# Side-chain replacements in a minibinder against a RelE/ParE family toxin

The target is a bacterial toxin of the RelE/ParE family, part of a type II toxin-antitoxin system.

Target sequence: MKREVVLSPAATRQFRALRAYDQGLLREAMKTQLQDDDAMQENRNRFRLRRPSEFADFELRARDLRVFYRVAQDQVQVALIGRKRGNALIVEGRRFVL

Its binding site combines a hydrophobic strand surface (F68, A79, L80, L89, F96) with an arginine-bearing loop running from L49 to A56. The target's R13 and R94 add further positive charge. The starting binder was a 92-residue, three-helix miniprotein.

Starting sequence: MSEEEKTKEEKIAEKKMDLLKTKLMIFEILVASQPEDKEKEEAILEEVTKEMIETMKEDKLLSKVDPKVLQELVEEFKKRAREYLKREEEMQ

Backbone model:
């Protein structure tokens, strides 16, 4: 079943701050992995988070980009977009050690 | 279109809510993305708190808000972040 992908206000800012190449890469990954496939099934690109969160249950990986999302009935709700760099997640230009 | 006519006070209120929610999302996702480690969880809380404060200083609207109001927002963030940690601890 095809689901609509909806970005939070934060995720929208984070997406728009990406360079055009990365926007294109991520748009294609969200279409194929979240909208046109079962976003709740884990695979080589989709992983369930290790503990419960009220904002996201899954992580989509597209190269070093990371999309944190949850699924509600007919929507994939993207909470946060970041970039993995070594042992850190970069969000809006700020580094957070994992 | 009505967003272009919002008052400065309305824009500030929206910015405060967006900041709080965004930092809670970052905090919870960082904690949820790794094995439980209480020492790391406190370090993450400190790091996100610091980043929240820096964001407020850099923002054109928030940097002009009464520091006491901004401190209350930081304390609300910390309160909710610690509530998340307590809920997860109880689920173990």
């Amino acid at each position: 079943m095809k689901r609509e992908v909806v970005l939070s206000p934060a995720a929208t800012r984070q997406f728009r701050a990406l360079r055009a190449y990365d926007q294109g890469l991520l748009r294609e990954a969200m279409k194929t992995q979240l909208q046109d496939d079962d976003a709740m099934q884990e695979n080589r690109n989709r992983f369930r988070l290790r503990r419960p969160s009220e904002f996201a249950d899954f992580e989509l990986r597209a190269r070093d980009l990371r999309v944190f999302y949850r699924v509600a009935q007919d929507q994939v709700q993207v909470a946060l977009i970041g970039r993995k760099r070594g042992n850190a997640l970069i969000v809006e230009g700020r580094r957070f050690v994992l | 279109m009505s967003e272009e006519e919002k008052t400065k006070e309305e824009k500030i209120a929206e910015k405060k809510m967006d900041l709080l929610k965004t930092k809670l999302m970052i905090f919870e996702i960082l904690v949820a993305s790794q094995p439980e480690d209480k020492e790391k969880e406190e370090a993450i809380l400190e790091e996100v708190t610091k980043e929240m404060i820096e964001t407020m200083k850099e923002d054109k609207l928030l940097s002009k808000v009464d520091p006491k109001v901004l401190q209350e927002l930081v304390e609300e963030f910390k309160k909710r972040a610690r509530e998340y940690l307590k809920r997860e601890e109880e689920m173990q």

Each variant was made from the best design so far, called the parent. All structures and binding effects were computed, not measured.

1. I29L and L30F changed the first helix, where I29 rested on target A56, F68 and L80, and L30 on target L89 and F96. Against the parent, the variant lost on predicted affinity. Both new side chains kept those partners and added others, but binder K40 lost its hydrogen bond to the target's L98 backbone. Shape may matter more here than extra contact.

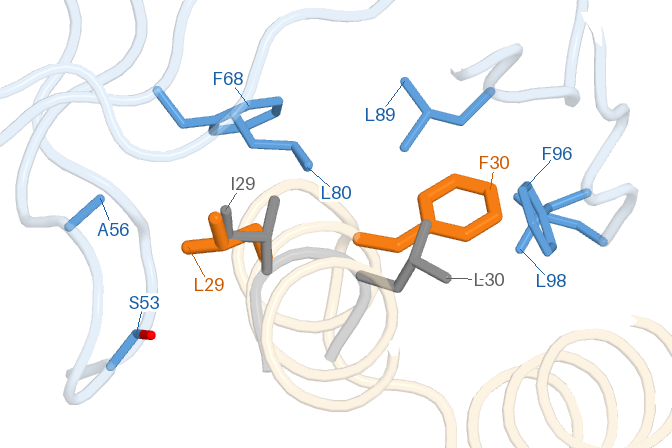
I29L and L30F near target F68, L80, L89 and F96, with old side chains gray, new ones orange and target residues blue. Each close-up shows one of several predicted models, with close polar atoms joined by dashes; the description keeps to bonds found in a majority of the models.

2. M25F and E28T came together. Binder M25 touched target F55 and A79, while E28 hydrogen-bonded to target S53 and the E54 backbone. The modelled interaction was far weaker than the parent's. F25 kept the same partners, but T28 made neither hydrogen bond. Threonine's short reach is a plausible cause, though the rigid ring may have contributed.

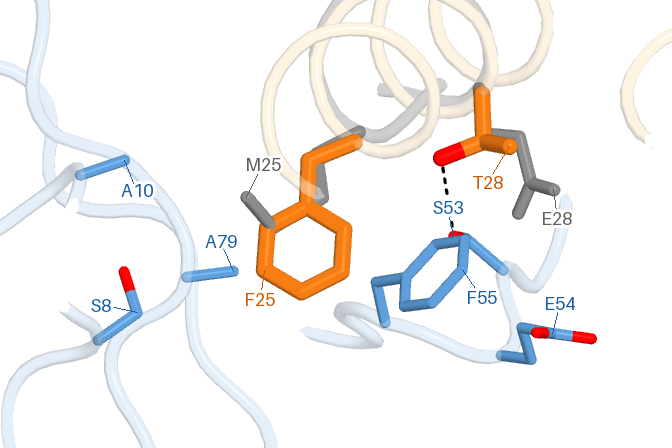
M25F and E28T beside target S53, E54, F55 and A79.

3. L30V shortened the leucine lying on target L89 and F96, and A32E replaced an alanine nestled against target L49 and R51. This variant was predicted to be much the weaker binder. V30 no longer reached L89, and E32 bonded to the target's R51 backbone but gave up L49 and a backbone hydrogen bond with R50. Either change could have loosened the fit.

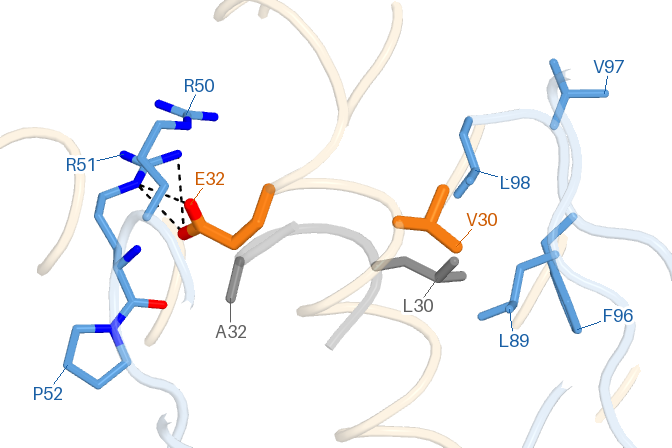
L30V and A32E with target R50, R51, L89 and F96.

4. Y84L removed a third-helix tyrosine that touched target S53 and hydrogen-bonded to the P52 backbone. Predicted affinity held steady. Leucine leaned on target E54 instead, suggesting that the hydrogen bond was replaceable. As with any tie, the parent was retained.

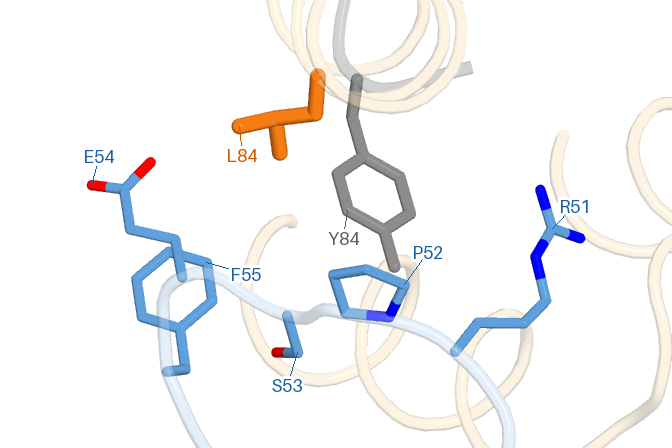
Y84L beside target P52, S53 and E54.

5. I29K and V31K replaced the isoleucine on target A56, F68 and L80 and a valine that grazed target R51. The computed result was a large loss in binding. The variant could not be placed reliably on the target, so its contacts are unknown. Lysine probably suits neither a hydrophobic patch nor a spot beside arginine.

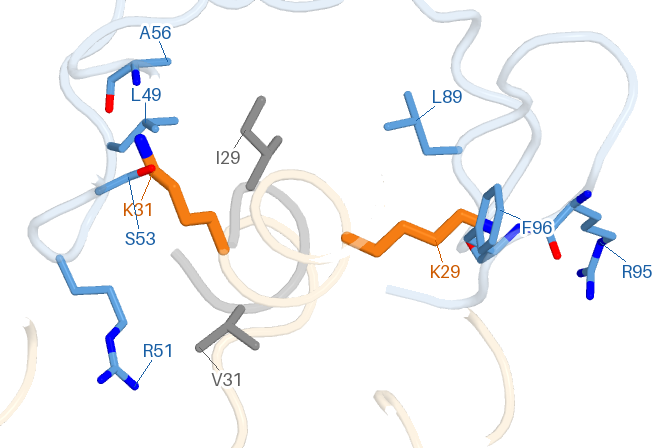
I29K and V31K laid onto the parent's pose, near target L49, R51 and A56.

6. E47N shortened a second-helix glutamate lying against target F96. The variant tied with the parent on predicted affinity. N47 only skimmed target R95, F96 and V97, so close packing from this position seemed dispensable.

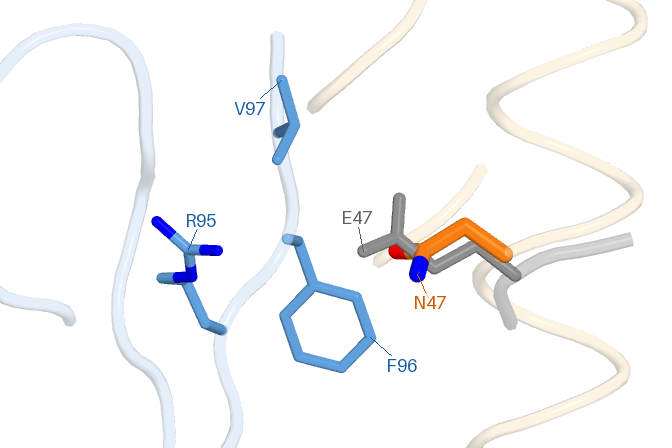
E47N alongside target R95, F96 and V97.

7. D18W replaced a first-helix aspartate that formed a salt bridge with target R13. The binder's modelled interaction was weaker than the parent's. Tryptophan hardly met R13, binder I26 lost target V91, and binder E28 lost its hydrogen bond to target S53. The bulky ring may have nudged the helix.

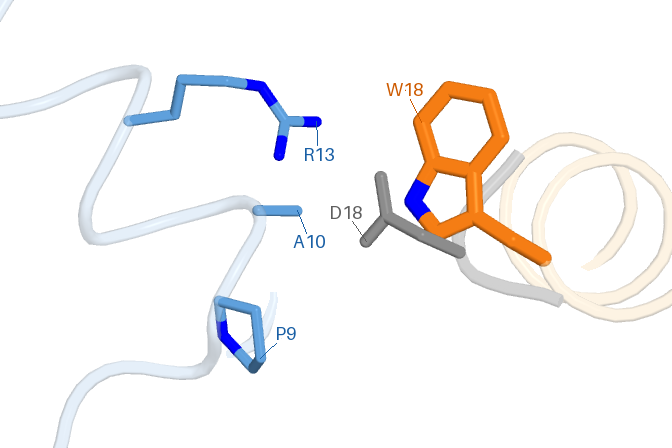
D18W near target P9, A10 and R13.

8. E41W exchanged a second-helix glutamate that was salt-bridged to target R51. The variant was predicted to bind neither more strongly nor more weakly. Tryptophan lay against the arginine, perhaps making up for the lost charge pair.

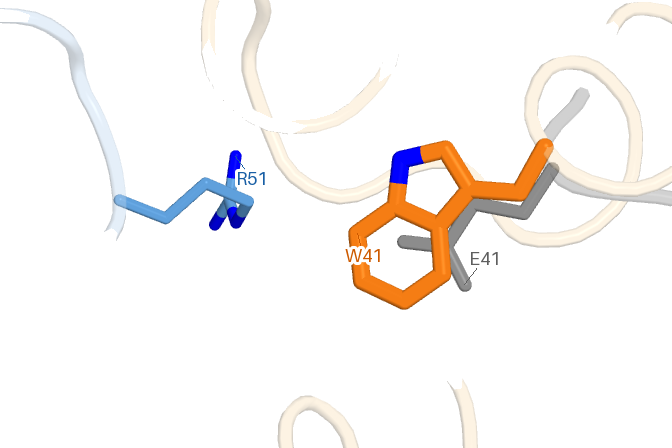
E41W next to target R51.

9. D18L removed the salt bridge to target R13, while E89Y changed a third-helix residue with no lasting target contact. Expected affinity stayed about level. L18 found no steady partner, and Y89 only brushed target R51. Unless the tyrosine compensated, the bridge was expendable, which points to bulk as the trouble with D18W.

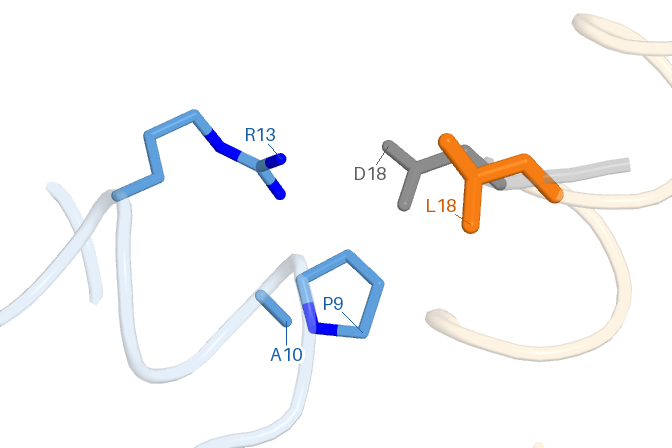
D18L near target P9, A10 and R13.

10. A32L enlarged the alanine at the end of the first helix, beside target L49 and R51. The result was a predicted loss in binding. Leucine touched more of the loop, but hydrogen bonds from binder E28 to target S53 and from binder Y84 to target P52 disappeared. It probably crowded the loop.

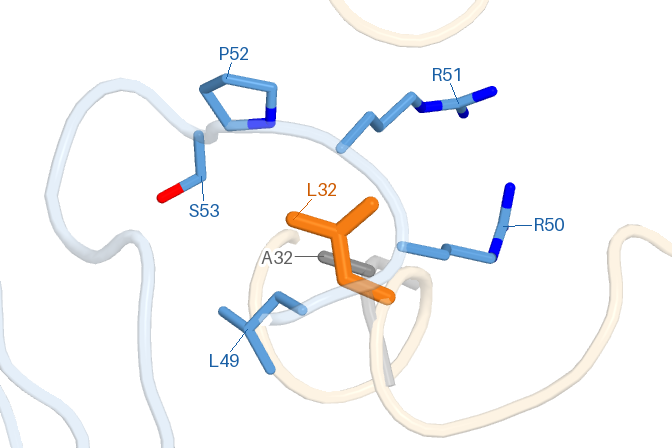
A32L against the target loop from L49 to S53.

11. L30Y replaced the leucine contacting target L89 and F96. The variant lost to the parent on computed affinity. Tyrosine reached target L98 and hydrogen-bonded to the V97 backbone but left L89, and binder E47 slipped off target F96. As the paired replacements at this position also hinted, leucine seemed the better shape.

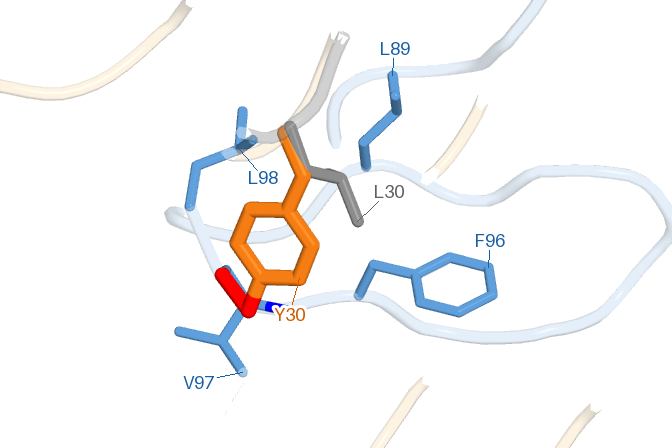
L30Y among target L89, F96, V97 and L98.

12. E54Y changed the binder's own E54, a second-helix residue in only glancing contact with target R94. The modelled interaction was stronger than the parent's, and this variant became the new parent. Tyrosine settled against R94. Aromatic rings pair well with arginine, although removing the glutamate could also have mattered.

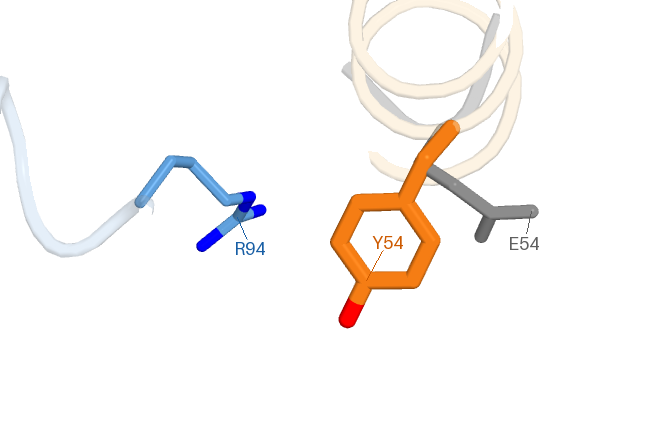
Binder replacement E54Y beside target R94.

13. A32L was made in the new parent, whose alanine touched target L49 and shared backbone hydrogen bonds with target R50 and R51. It was predicted to be the far weaker binder. Leucine spread along the loop but lost both bonds, and binder E28 again lost its bond to target S53. New bonds from binder V31 and Q34 to target R50 apparently could not offset the crowding.

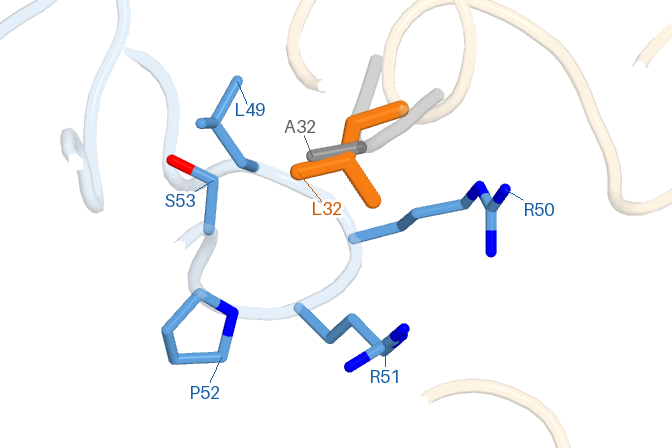
A32L with target L49, R50, R51 and S53.

14. P35E replaced a binder loop proline resting on target R50. Predicted affinity was essentially unchanged. Glutamate kept the contact and added a salt bridge to R50, but such pairs may earn little where water competes for them.

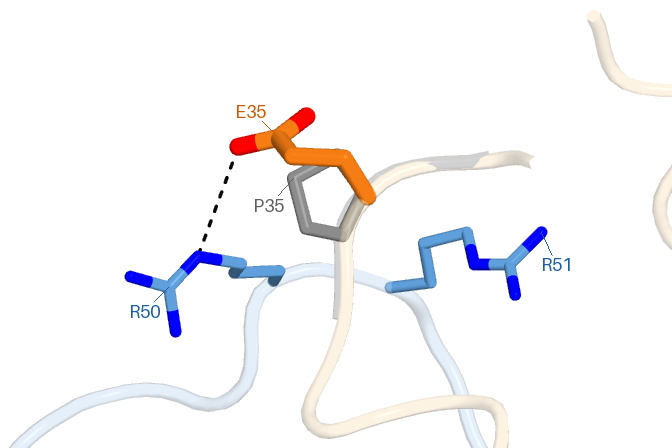
P35E beside target R50 and R51.

15. E88L altered a third-helix glutamate that lay against target R51 and P52, though in this parent it lacked its original salt bridge to R51. The result was a computed gain in binding, and L88 was carried forward. Leucine kept both contacts, and binder P35 gained a backbone hydrogen bond with R51. A nonpolar side chain likely suits the proline ring and the arginine's hydrocarbon stem.

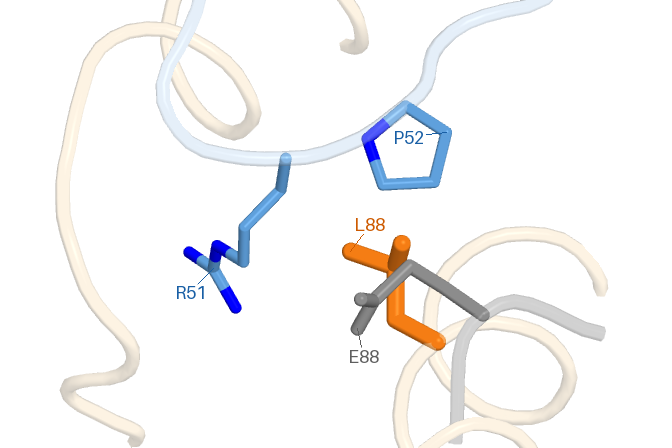
E88L against target R51 and P52.

16. Y54Q replaced the binder tyrosine lying on target R94. The variant tied on predicted affinity, so Y54 stayed. Glutamine scarcely reached R94, which suggests that ring packing alone did not account for the earlier gain. The contacts do not explain why a neutral residue would outdo glutamate here.

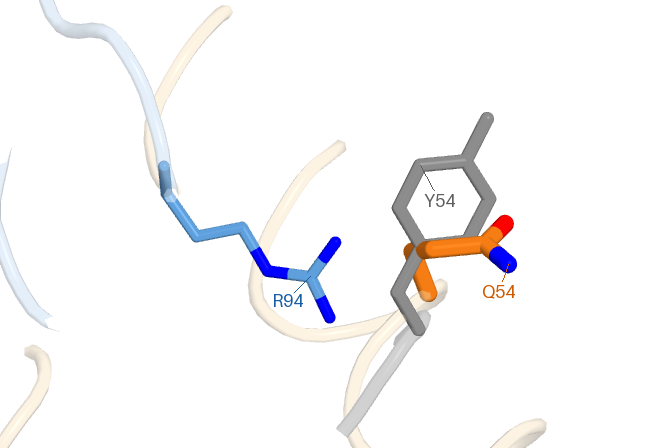
Y54Q next to target R94.

17. E36D shortened a binder loop glutamate in faint contact with target R51. The modelled interaction matched the parent's. Aspartate formed a salt bridge with R51, while binder K21 and K40 lost touch with target F55 and L98, respectively. These changes may have cancelled out.

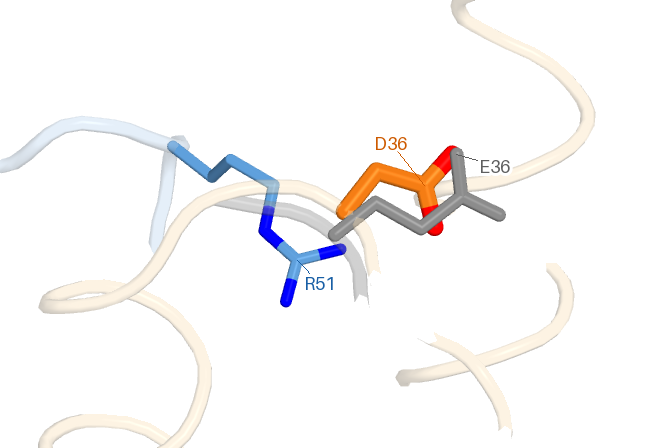
E36D near target R51.

18. L88R replaced the leucine against target R51 and P52. This variant was expected to be the weaker binder. Arginine left P52 and brought its positive charge close to R51, and binder P35 lost its bond to that residue. Repulsion and poorer packing are the likely reasons.

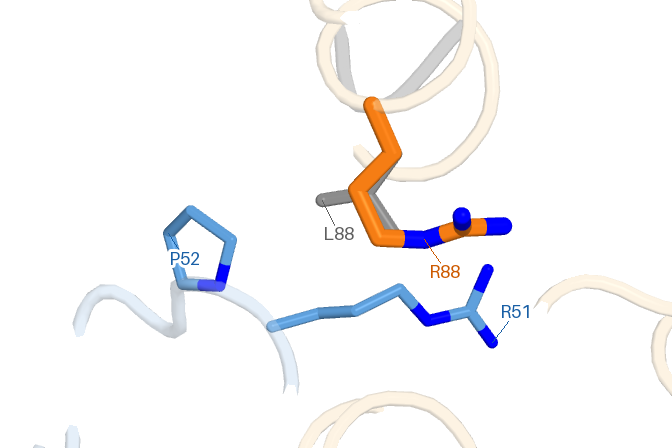
L88R beside target R51 and P52.

19. M25A trimmed the methionine touching target F55 and A79, and E47Q neutralized a glutamate that lay on target F96 and bonded to the V97 backbone. Predicted affinity rose, and both replacements were kept. A25 retained only F55, while Q47 held its contacts and added a hydrogen bond to the target's R95 backbone. Glutamine's amide can both donate and accept such bonds, which may suit a strand edge, but neither replacement was tried alone.

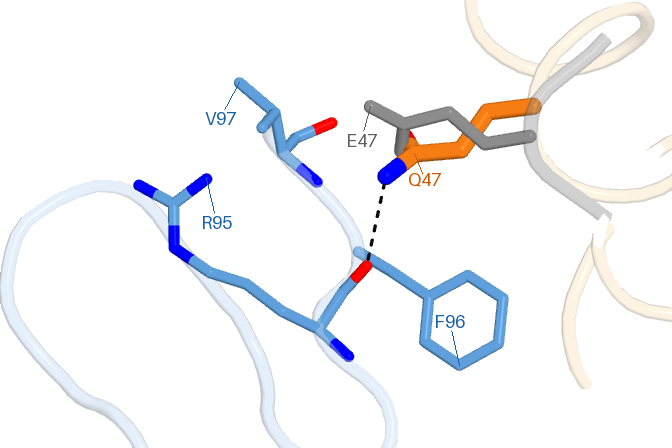
E47Q alongside target R95, F96 and V97.

The best design overall carried M25A, E47Q, E54Y and E88L. It was predicted to bind far better than the start, with a confidently modelled interface.

Final sequence: MSEEEKTKEEKIAEKKMDLLKTKLAIFEILVASQPEDKEKEEAILEQVTKEMIYTMKEDKLLSKVDPKVLQELVEEFKKRAREYLKRLEEMQ

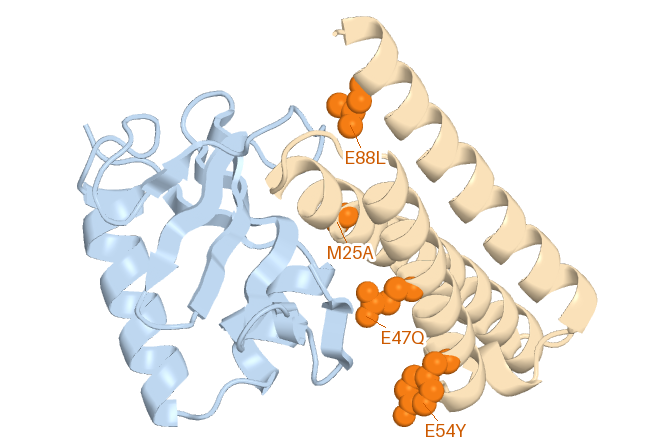
The final complex, with the target pale blue, the binder pale orange and the side chains that differ from the start as orange spheres.

For this target, the predictions favor a first helix that fits closely without crowding. Binder I26, I29 and L30 cover the hydrophobic strand surface, E28 hydrogen-bonds to the target loop, and a small A32 lets the two backbones meet. Around that core, they favor leucine at binder position 88 against target R51 and P52, a neutral tyrosine or glutamine at position 54 near target R94, and alanine at 25 together with glutamine at 47, the latter bonding to the target's strand edge.

They disfavor bulk at binder position 32, tryptophan at 18, tyrosine at 30 and positive charge at 88. Paired replacements that disturbed binder E28, I29 or L30 also fared poorly, while extra salt bridges to the target's loop arginines brought no predicted gain.